# Minibinder variants against a DUF4258 domain-containing protein

The target is a DUF4258 domain-containing protein.

Target sequence: MTSDKILEQVREAAAKRLLFLPHTIGQMSRGDRMMTTTEIETVVMTGELIESYPEDVRGQSCLILGFGENSRPIHVVCAPKDEYLAIITAYLPDPSKWSSNFRRRR

Starting binder sequence: MTLEDVLKMKEEVSKILIKGGPTDFVITIYRKGSEWAFIIRINGRIAFEVFLRKIGDNVVLFYLFKKISPDILNQ

A model of the two together, with the target as the first chain:
């Protein structure tokens, strides 16, 4: 399965629903993050696929780069399912671990 | 899904938010048709607008692609 295919699946799943577990809500609401469901929606609907993890037997997961409020960079790890996009985690990329454009690991 | 399920999930989310650091949050519960929903405000902003579903014994939270309409929630 190509990287173009998983991004297409992400868009299709996100258009249906985004699944957030209570734990995921906690991760997004950390004081150093304070991310909203609207920001996550924007990232997964319009963002760029930067890594894919095809080993997952429940369906592939992947890392999407997008930009939220004030053009801040956001990384979202997600897995497309038949009826929803599962949001596994979301974070602001650490510039000591990611390139200046946030697309490559240092 | 019963009101008891909804109140339990509100308590669970409240505990998570308290541990996570934000000190000023409000969770508003309301209905959209036959479904329950949360609006979660943190420091005065709407951070999350999610629906509640029960899958087996678990309650899960979903974000709809379009925002929850007040007219639908008052039906």
């Amino acid at each position: 399965m190509t990287s173009d295919k998983i991004l297409e699946q992400v868009r299709e799943a996100a258009a249906k629903r985004l699944l957030f577990l209570p734990h995921t809500i906690g991760q997004m609401s950390r004081g150093d993050r304070m991310m909203t469901t609207t920001e996550i929606e924007t990232v997964v609907m319009t963002g760029e696929l930067i890594e894919s993890y095809p080993e997952d037997v429940r369906g592939q997961s992947c890392l999407i780069l997008g930009f939220g409020e004030n053009s801040r960079p956001i990384h979202v790890v997600c897995a497309p399912k038949d009826e929803y996009l599962a949001i596994i985690t979301a974070y602001l990329p650490d510039p000591s671990k990611w390139s200046s454009n946030f697309r490559r690991r240092r | 899904m019963t009101l008891e399920d909804v109140l339990k999930m509100k308590e669970e989310v409240s505990k998570i938010l308290i541990k996570g650091g934000p000190t000023d949050f409000v969770i508003t519960i309301y209905r959209k048709g036959s479904e329950w929903a949360f609006i979660i405000r943190i420091n005065g902003r709407i951070a999350f607008e999610v629906f509640l579903r029960k899958i087996g014994d678990n309650v899960v939270l979903f974000y709809l692609f379009k925002k929850i309409s007040p007219d639908i929630l008052n039906q």

Every structure and binding outcome here comes from prediction, and none has been measured.

## Trial 1

The replacement is M to Q at position 9, in the binder's first helix. The starting design has no reliable placement on the target, so M9 has no assignable contacts. The predicted effect on the binder's hold is to loosen it. The variant cannot be placed reliably either, and contacts offer no explanation. The start remains the parent sequence, on which the next trial builds.

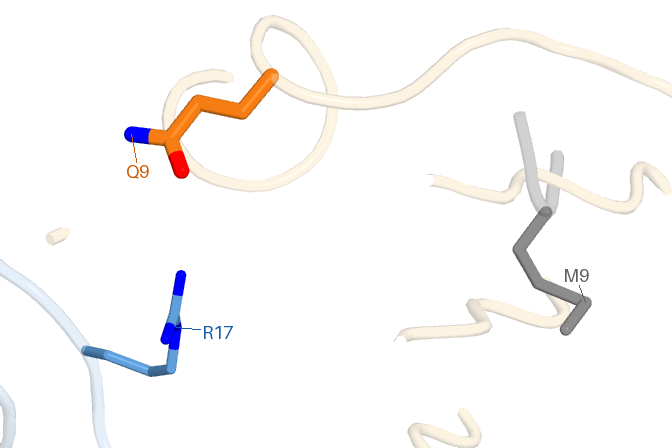
M to Q at binder position 9 near target R17, with the old side chain gray, the new one orange and target residues blue. The close-ups each come from a single predicted structure, whose polar contacts are dashed; only those that persist from model to model count as bonds in the text.

## Trial 2

This trial combines I to V at position 42, in strand 2, with L to Y at position 61, in strand 4. Neither old residue has a known partner. What the pair does to predicted binding is weaken it. The pose remains uncertain, leaving the cause open, and both replacements are dropped.

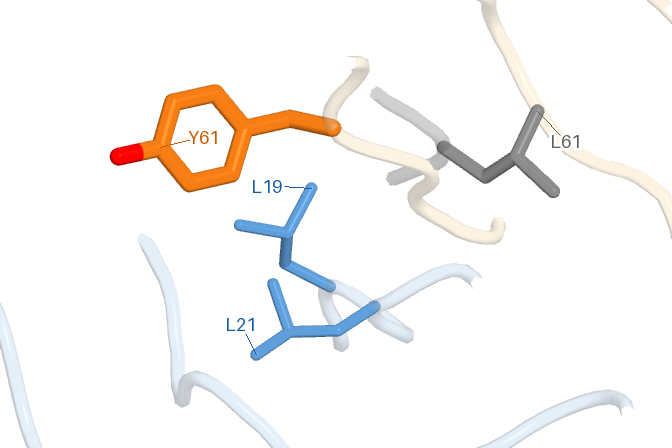
L to Y at binder position 61, with target L19 and L21.

## Trial 3

The replacement is I to E at position 16, in the first helix, where the isoleucine has no defined contacts. Against the parent sequence, it is predicted to make a far better binder. The complex now has a credible pose, with E16 resting against target P22 and H23. A polar side chain may suit the histidine's surroundings while its methylene groups cover the proline, and glutamate also favors helices. This variant becomes the parent sequence.

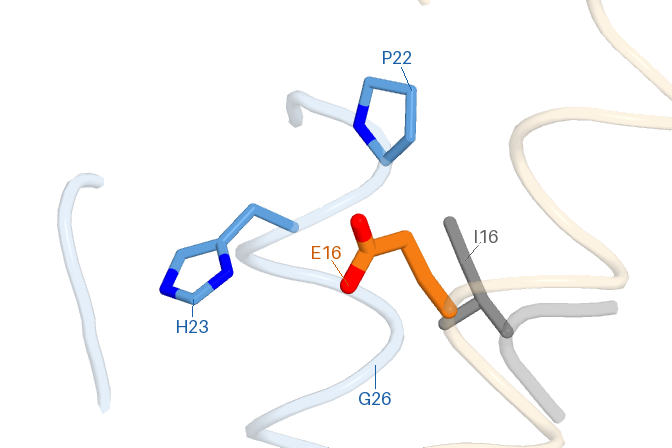
I to E at binder position 16, with target P22, H23 and G26.

## Trial 4

E to G at position 16 comes with L to G at position 61. E16 lies against target P22 and H23, and L61 shares a backbone hydrogen bond with target F20. In silico, affinity falls far below that of the parent sequence, which is kept. The binder no longer has a dependable pose. Glycine removes side-chain packing and tends to destabilize both helices and strands, so either replacement could be responsible.

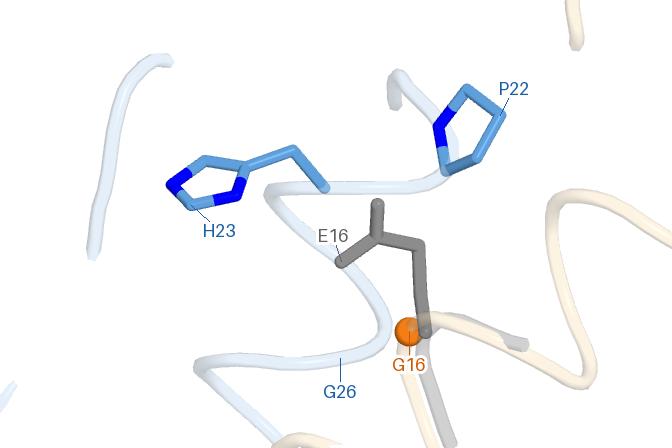
E to G at binder position 16, with target P22, H23 and G26.

## Trial 5

L to F at position 61 alters the residue whose backbone pairs with target F20. Per the model, this probably impairs recognition of the target. F61 touches target L21, but the backbone bond is gone. Binder V13, Y63 and F65 also lose contact with target P22, F20 and A14, respectively. The bulkier ring may push strand 4 out of alignment. L61 stays.

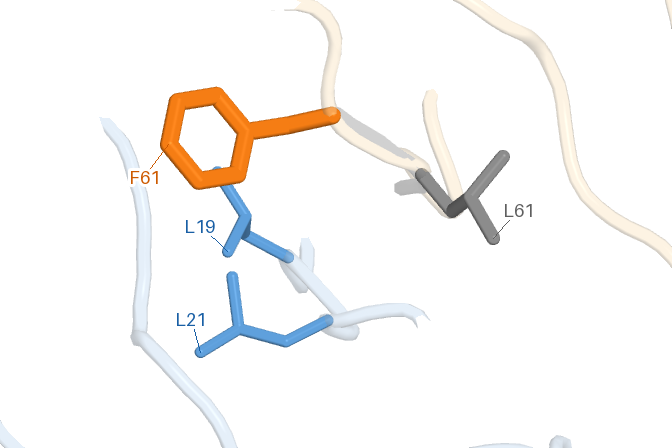
L to F at binder position 61, with target L19 and L21.

## Trial 6

The replacement is F to W at position 62, where the strand 4 phenylalanine sits against target R17, L19 and Y84. For this binder, modelled association is disfavored relative to the parent sequence. W62 keeps target R17 and L19 but loses Y84, suggesting that the larger indole fits this patch less well. F62 is retained.

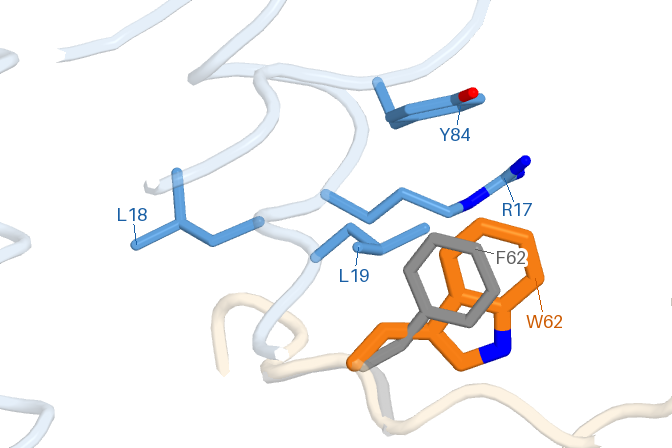
F to W at binder position 62, with target R17, L18, L19 and Y84.

## Trial 7

Strand 3 receives A to N at position 47 and F to L at position 48. The A47 backbone hydrogen-bonds to target T37, while F48 covers target I25, M28 and T37. The computed hold on the target is looser, and neither replacement is kept.

N47 has no stable partner and L48 does not reach target M28. Elsewhere, binder I42 gains target S29 and binder F65 loses target A14. The missing backbone bonds, the smaller hydrophobic side chain or both could explain the decline.

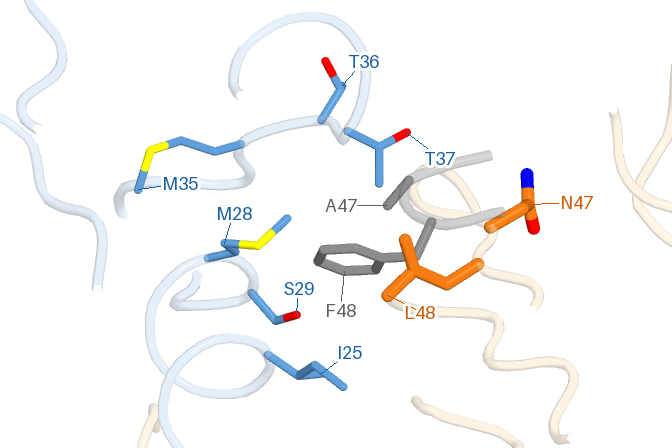
A to N at binder position 47 and F to L at position 48, with target I25, M28 and T37 among the residues drawn.

## Trial 8

G to D at position 20 changes a first-helix residue that only grazes target G26, R30 and G31. Predicted binding is left about as it is. D20 settles against target R30 and binder P22 meets target S29. However, the salt bridge from binder R45 to target E69 disappears, as do the backbone pairing of binder A47 with target T37 and the contact of binder F65 with target A14. Gains and losses may cancel. G20 stays.

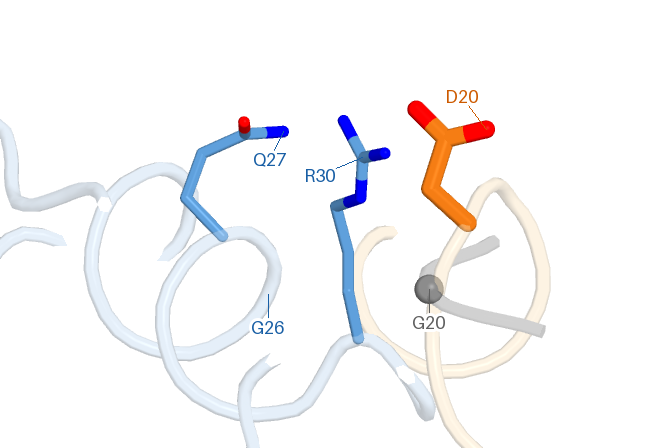
G to D at binder position 20, with target G26, Q27 and R30.

## Trial 9

The replacement is F to W at position 65, in the loop after strand 4. F65 contacts target A14, A15, E41 and M45. Against the parent sequence, the variant is predicted to bind about equally well. W65 retains only target E41, which suggests that the hydrophobic contacts here bring little net benefit. The parent sequence is unchanged.

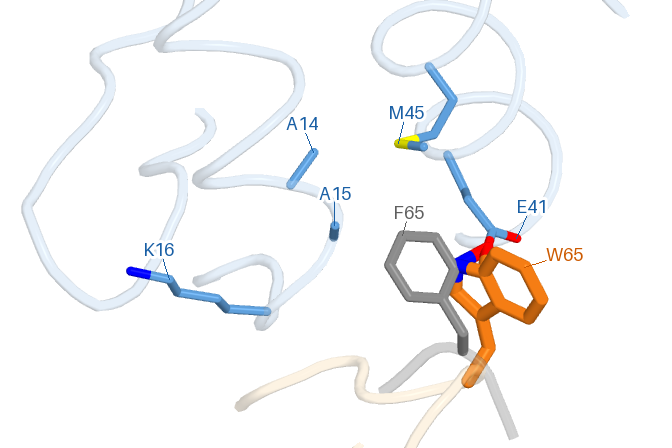
F to W at binder position 65, with target A14, A15, K16, E41 and M45.

## Trial 10

F to S at position 65 exchanges the same ring, lying against target A14, A15, E41 and M45, for a small polar group. In silico, affinity improves over the parent sequence. S65 only brushes target E41, but binder I42 now meets target S29 and the backbone of binder E49 hydrogen-bonds to target T37. Removing a large hydrophobic group beside the target's glutamate may let the sheet seat better. S65 is carried forward.

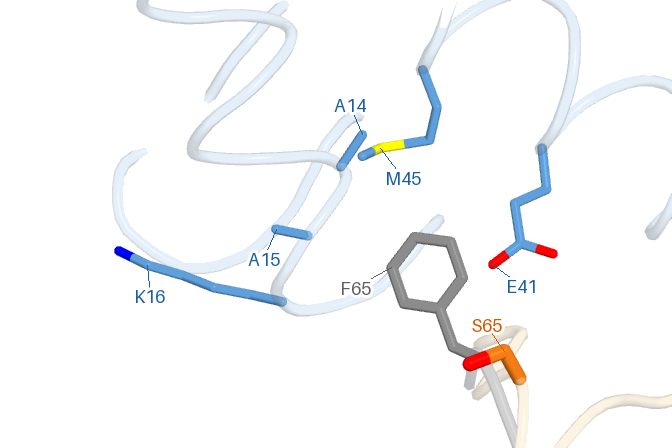
F to S at binder position 65, with target A14, A15, K16, E41 and M45.

## Trial 11

The replacement is I to K at position 40, a strand 2 residue in glancing contact with target I25. Per the model, it probably impairs recognition severely. No reliable pose remains. Losing so light a contact hardly explains this; more likely, lysine puts a charge in a hydrophobic part of the fold or interface. I40 stays.

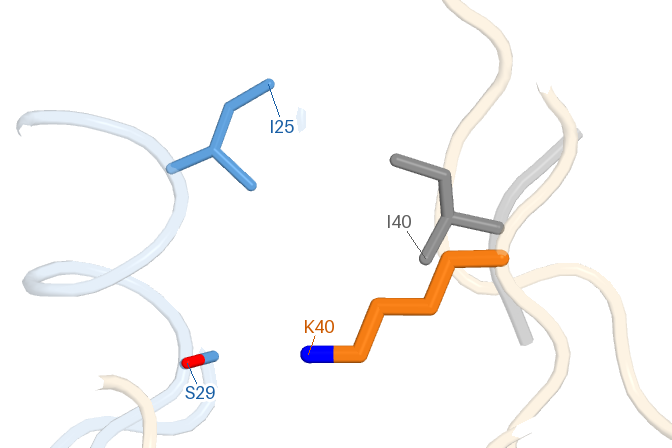
I to K at binder position 40, with target I25 and S29.

## Trial 12

V to L at position 60 lengthens a strand 4 side chain that leans on target L19. For the binder carrying it, predicted association is favored over the parent sequence. L60 keeps the same partner, and neighboring L61 gains contact with target P22. Leucine's extra reach plausibly gives a snugger hydrophobic fit. L60 joins the parent sequence.

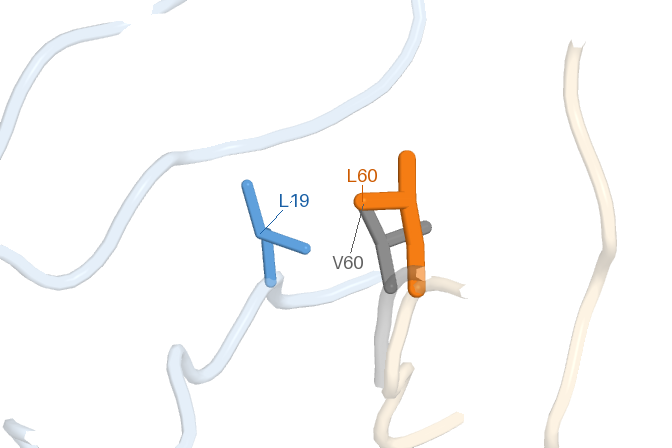
V to L at binder position 60, with target L19.

## Trial 13

The replacement is D to N at position 24, a loop residue with no persistent target contact. The modelled hold is neither clearly tighter nor looser. N24 also lacks a partner. Binder E49 and Y63 pick up target T38, while binder L64 loses target R17 and binder S65 loses a hydrogen bond it makes to target E41 in the parent sequence. The charge at position 24 seems to matter little, and D24 is kept.

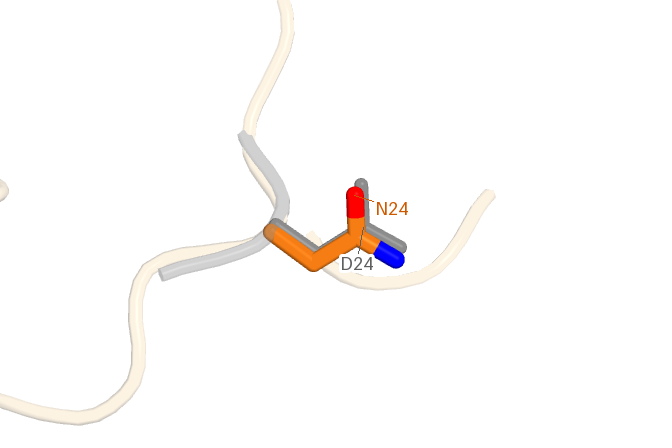
D to N at binder position 24, with no target residue near enough to draw.

## Trial 14

S to H at position 65 replaces the serine that hydrogen-bonds to target E41. This leaves expected binding essentially as it is. H65 only skims that glutamate, binder Y63 gains packing and a hydrogen bond with target T38, and binder L64 loses target R17. Since either polar residue serves, the serine's hydrogen bond appears dispensable. S65 remains.

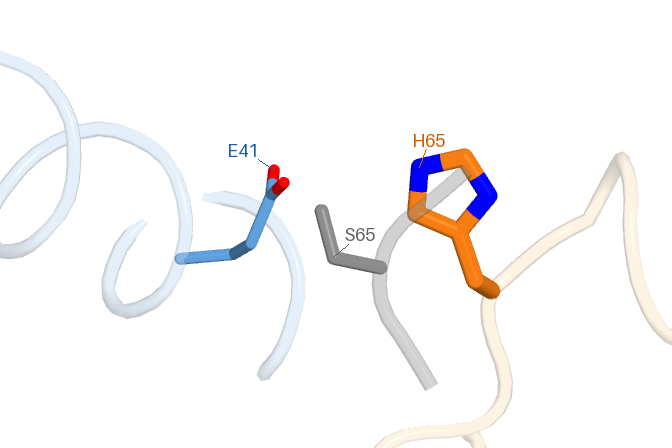
S to H at binder position 65, with target E41.

## Trial 15

This trial pairs I to H at position 46 with F to W at position 62. I46, in strand 3, lightly touches target T36, and F62 contacts target R17, L19 and Y84. The result is predicted to be a far poorer binder than the parent sequence and is set aside.

H46 lies against target M34, M35 and T36 and hydrogen-bonds to the M35 backbone, while W62 keeps the phenylalanine's partners. Yet binder R45 loses its salt bridge to target E69, binder A47 its backbone pairing with target T37, and binder F48 its contact with target S29. The histidine may pull strand 3 out of place, but W62 is unfavorable alone and may share the blame.

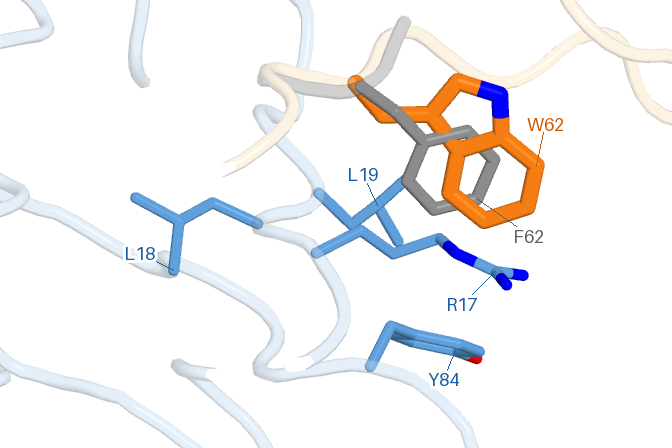
F to W at binder position 62, with target R17, L18, L19 and Y84.

## Trial 16

F to I at position 62 accompanies K to R at position 66. F62 spans target R17, L19 and Y84, whereas loop residue K66 has no lasting partner. Computed affinity declines relative to the parent sequence. R66 finds no partner either, and I62 loses target Y84, as tryptophan does in trial 6. A poorer fit at position 62 is the likelier cause, though it is not isolated. Neither replacement is kept.

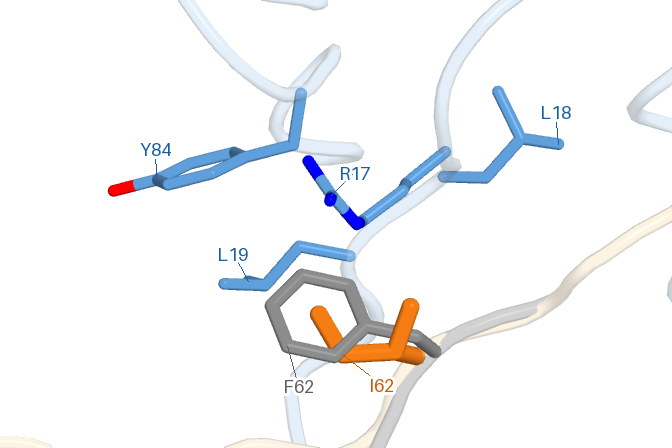
F to I at binder position 62, with target R17, L18, L19 and Y84.

## Trial 17

The replacements are P to Q at position 22 and L to W at position 61. Binder P22, in a loop, touches target S29. L61 pairs with the backbone of target F20 and rests on the target's own P22. Per the model, recognition is probably much impaired, and the parent sequence stands.

Q22 hydrogen-bonds to the backbone of target S29, and W61 keeps its backbone bond but leaves target P22. Binder I55 gains target Y84, while binder I42 loses target S29 and M34 and binder R45 loses target E69. A bulky ring, a less rigid loop or both may shift the sheet.

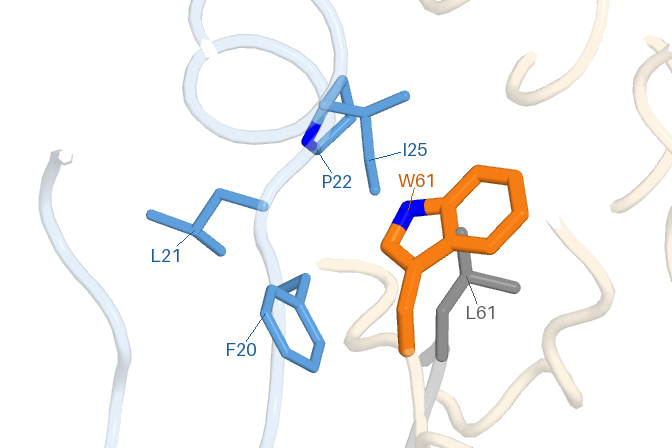
L to W at binder position 61, with target F20, L21, P22 and I25.

## Trial 18

E to F at position 16 comes with Y to F at position 63. E16 contacts target P22 and H23. Y63, in strand 4, pairs with the backbone of target L18, nestles among target L18, F20, T37 and E41, and hydrogen-bonds to E41. For this binder, predicted association is strongly disfavored relative to the parent sequence.

Both phenylalanines preserve the packing, and the backbone bond survives, but target E41 loses its hydrogen bonds from binder positions 63 and 65. The missing hydroxyl may leave that carboxylate unsatisfied, and position 16 is hydrophobic again, as at the start. The effects cannot be separated, and both replacements are dropped.

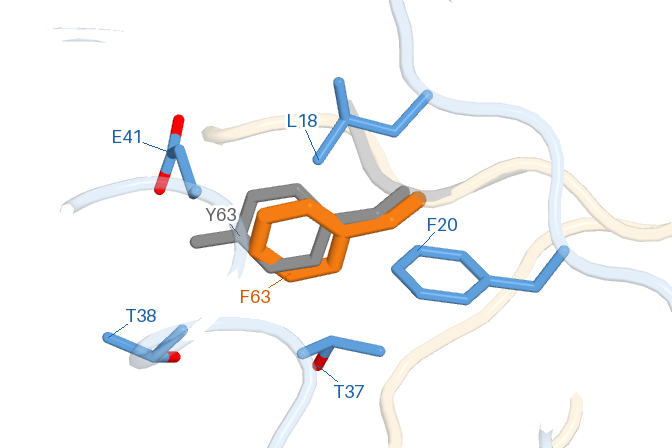
Y to F at binder position 63, with target L18, F20, T37, T38 and E41.

## Trial 19

Strand 3 receives E to V at position 49 and R to E at position 53. The E49 backbone hydrogen-bonds to target T37, and R53 sits near the likewise positive target R17. The predicted hold on the target is tighter. V49 keeps the backbone bond, and E53 forms a salt bridge with target R17. Turning repulsion into attraction is a plausible reason, though valine's preference for strands may also contribute. Both replacements are carried forward.

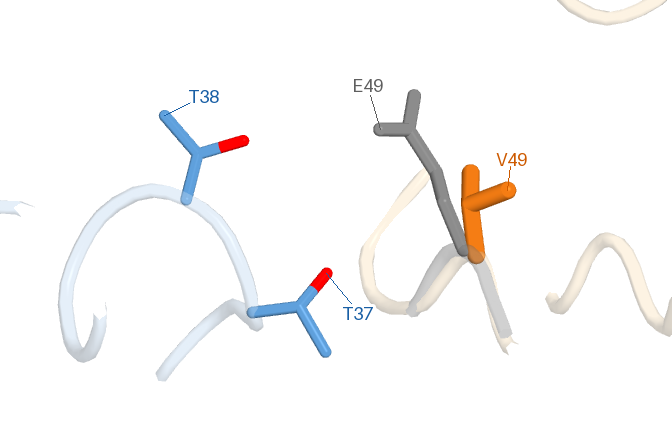
E to V at binder position 49, with target T37 and T38.

## Final design

The best design overall comes from trial 19 and differs from the start by E16, V49, E53, L60 and S65. It has a confidently modelled interface and is predicted to bind far better than the start.

Final binder sequence: MTLEDVLKMKEEVSKELIKGGPTDFVITIYRKGSEWAFIIRINGRIAFVVFLEKIGDNVLLFYLSKKISPDILNQ

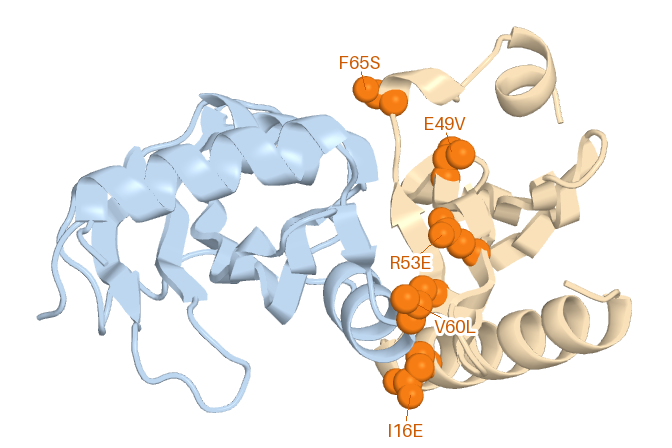
The whole final complex, with the target pale blue, the binder pale orange and side chains that differ from the start as orange spheres.

## What this target wants from a binder

The predictions favor a sheet anchored by backbone hydrogen bonds, from binder positions 61 and 63 to target F20 and L18, and from positions 47 and 49 to target T37. Around these they favor hydrophobic side chains of matched size: leucine at 60 on target L19, leucine at 61 on target P22, and phenylalanine at 62 across target R17, L19 and Y84. Binder F48 and I42 cover the patch formed by target I25, M28, S29, M34 and M35, while binder M9 and V13 close over target P22.

Polar residues are favored at binder position 16, where glutamate meets target P22 and H23, and at 65, where serine or histidine sits beside target E41. A tyrosine at 63 bonded to target E41 and a glutamate at 53 facing target R17 also appear favorable, although both inferences rest on paired replacements.

The predictions argue against aromatic rings at binder position 61, tryptophan at 62, lysine at 40, glutamine at 9 and large hydrophobic residues at 65. They also give no advantage to variants that add contacts while giving up backbone pairing with the target.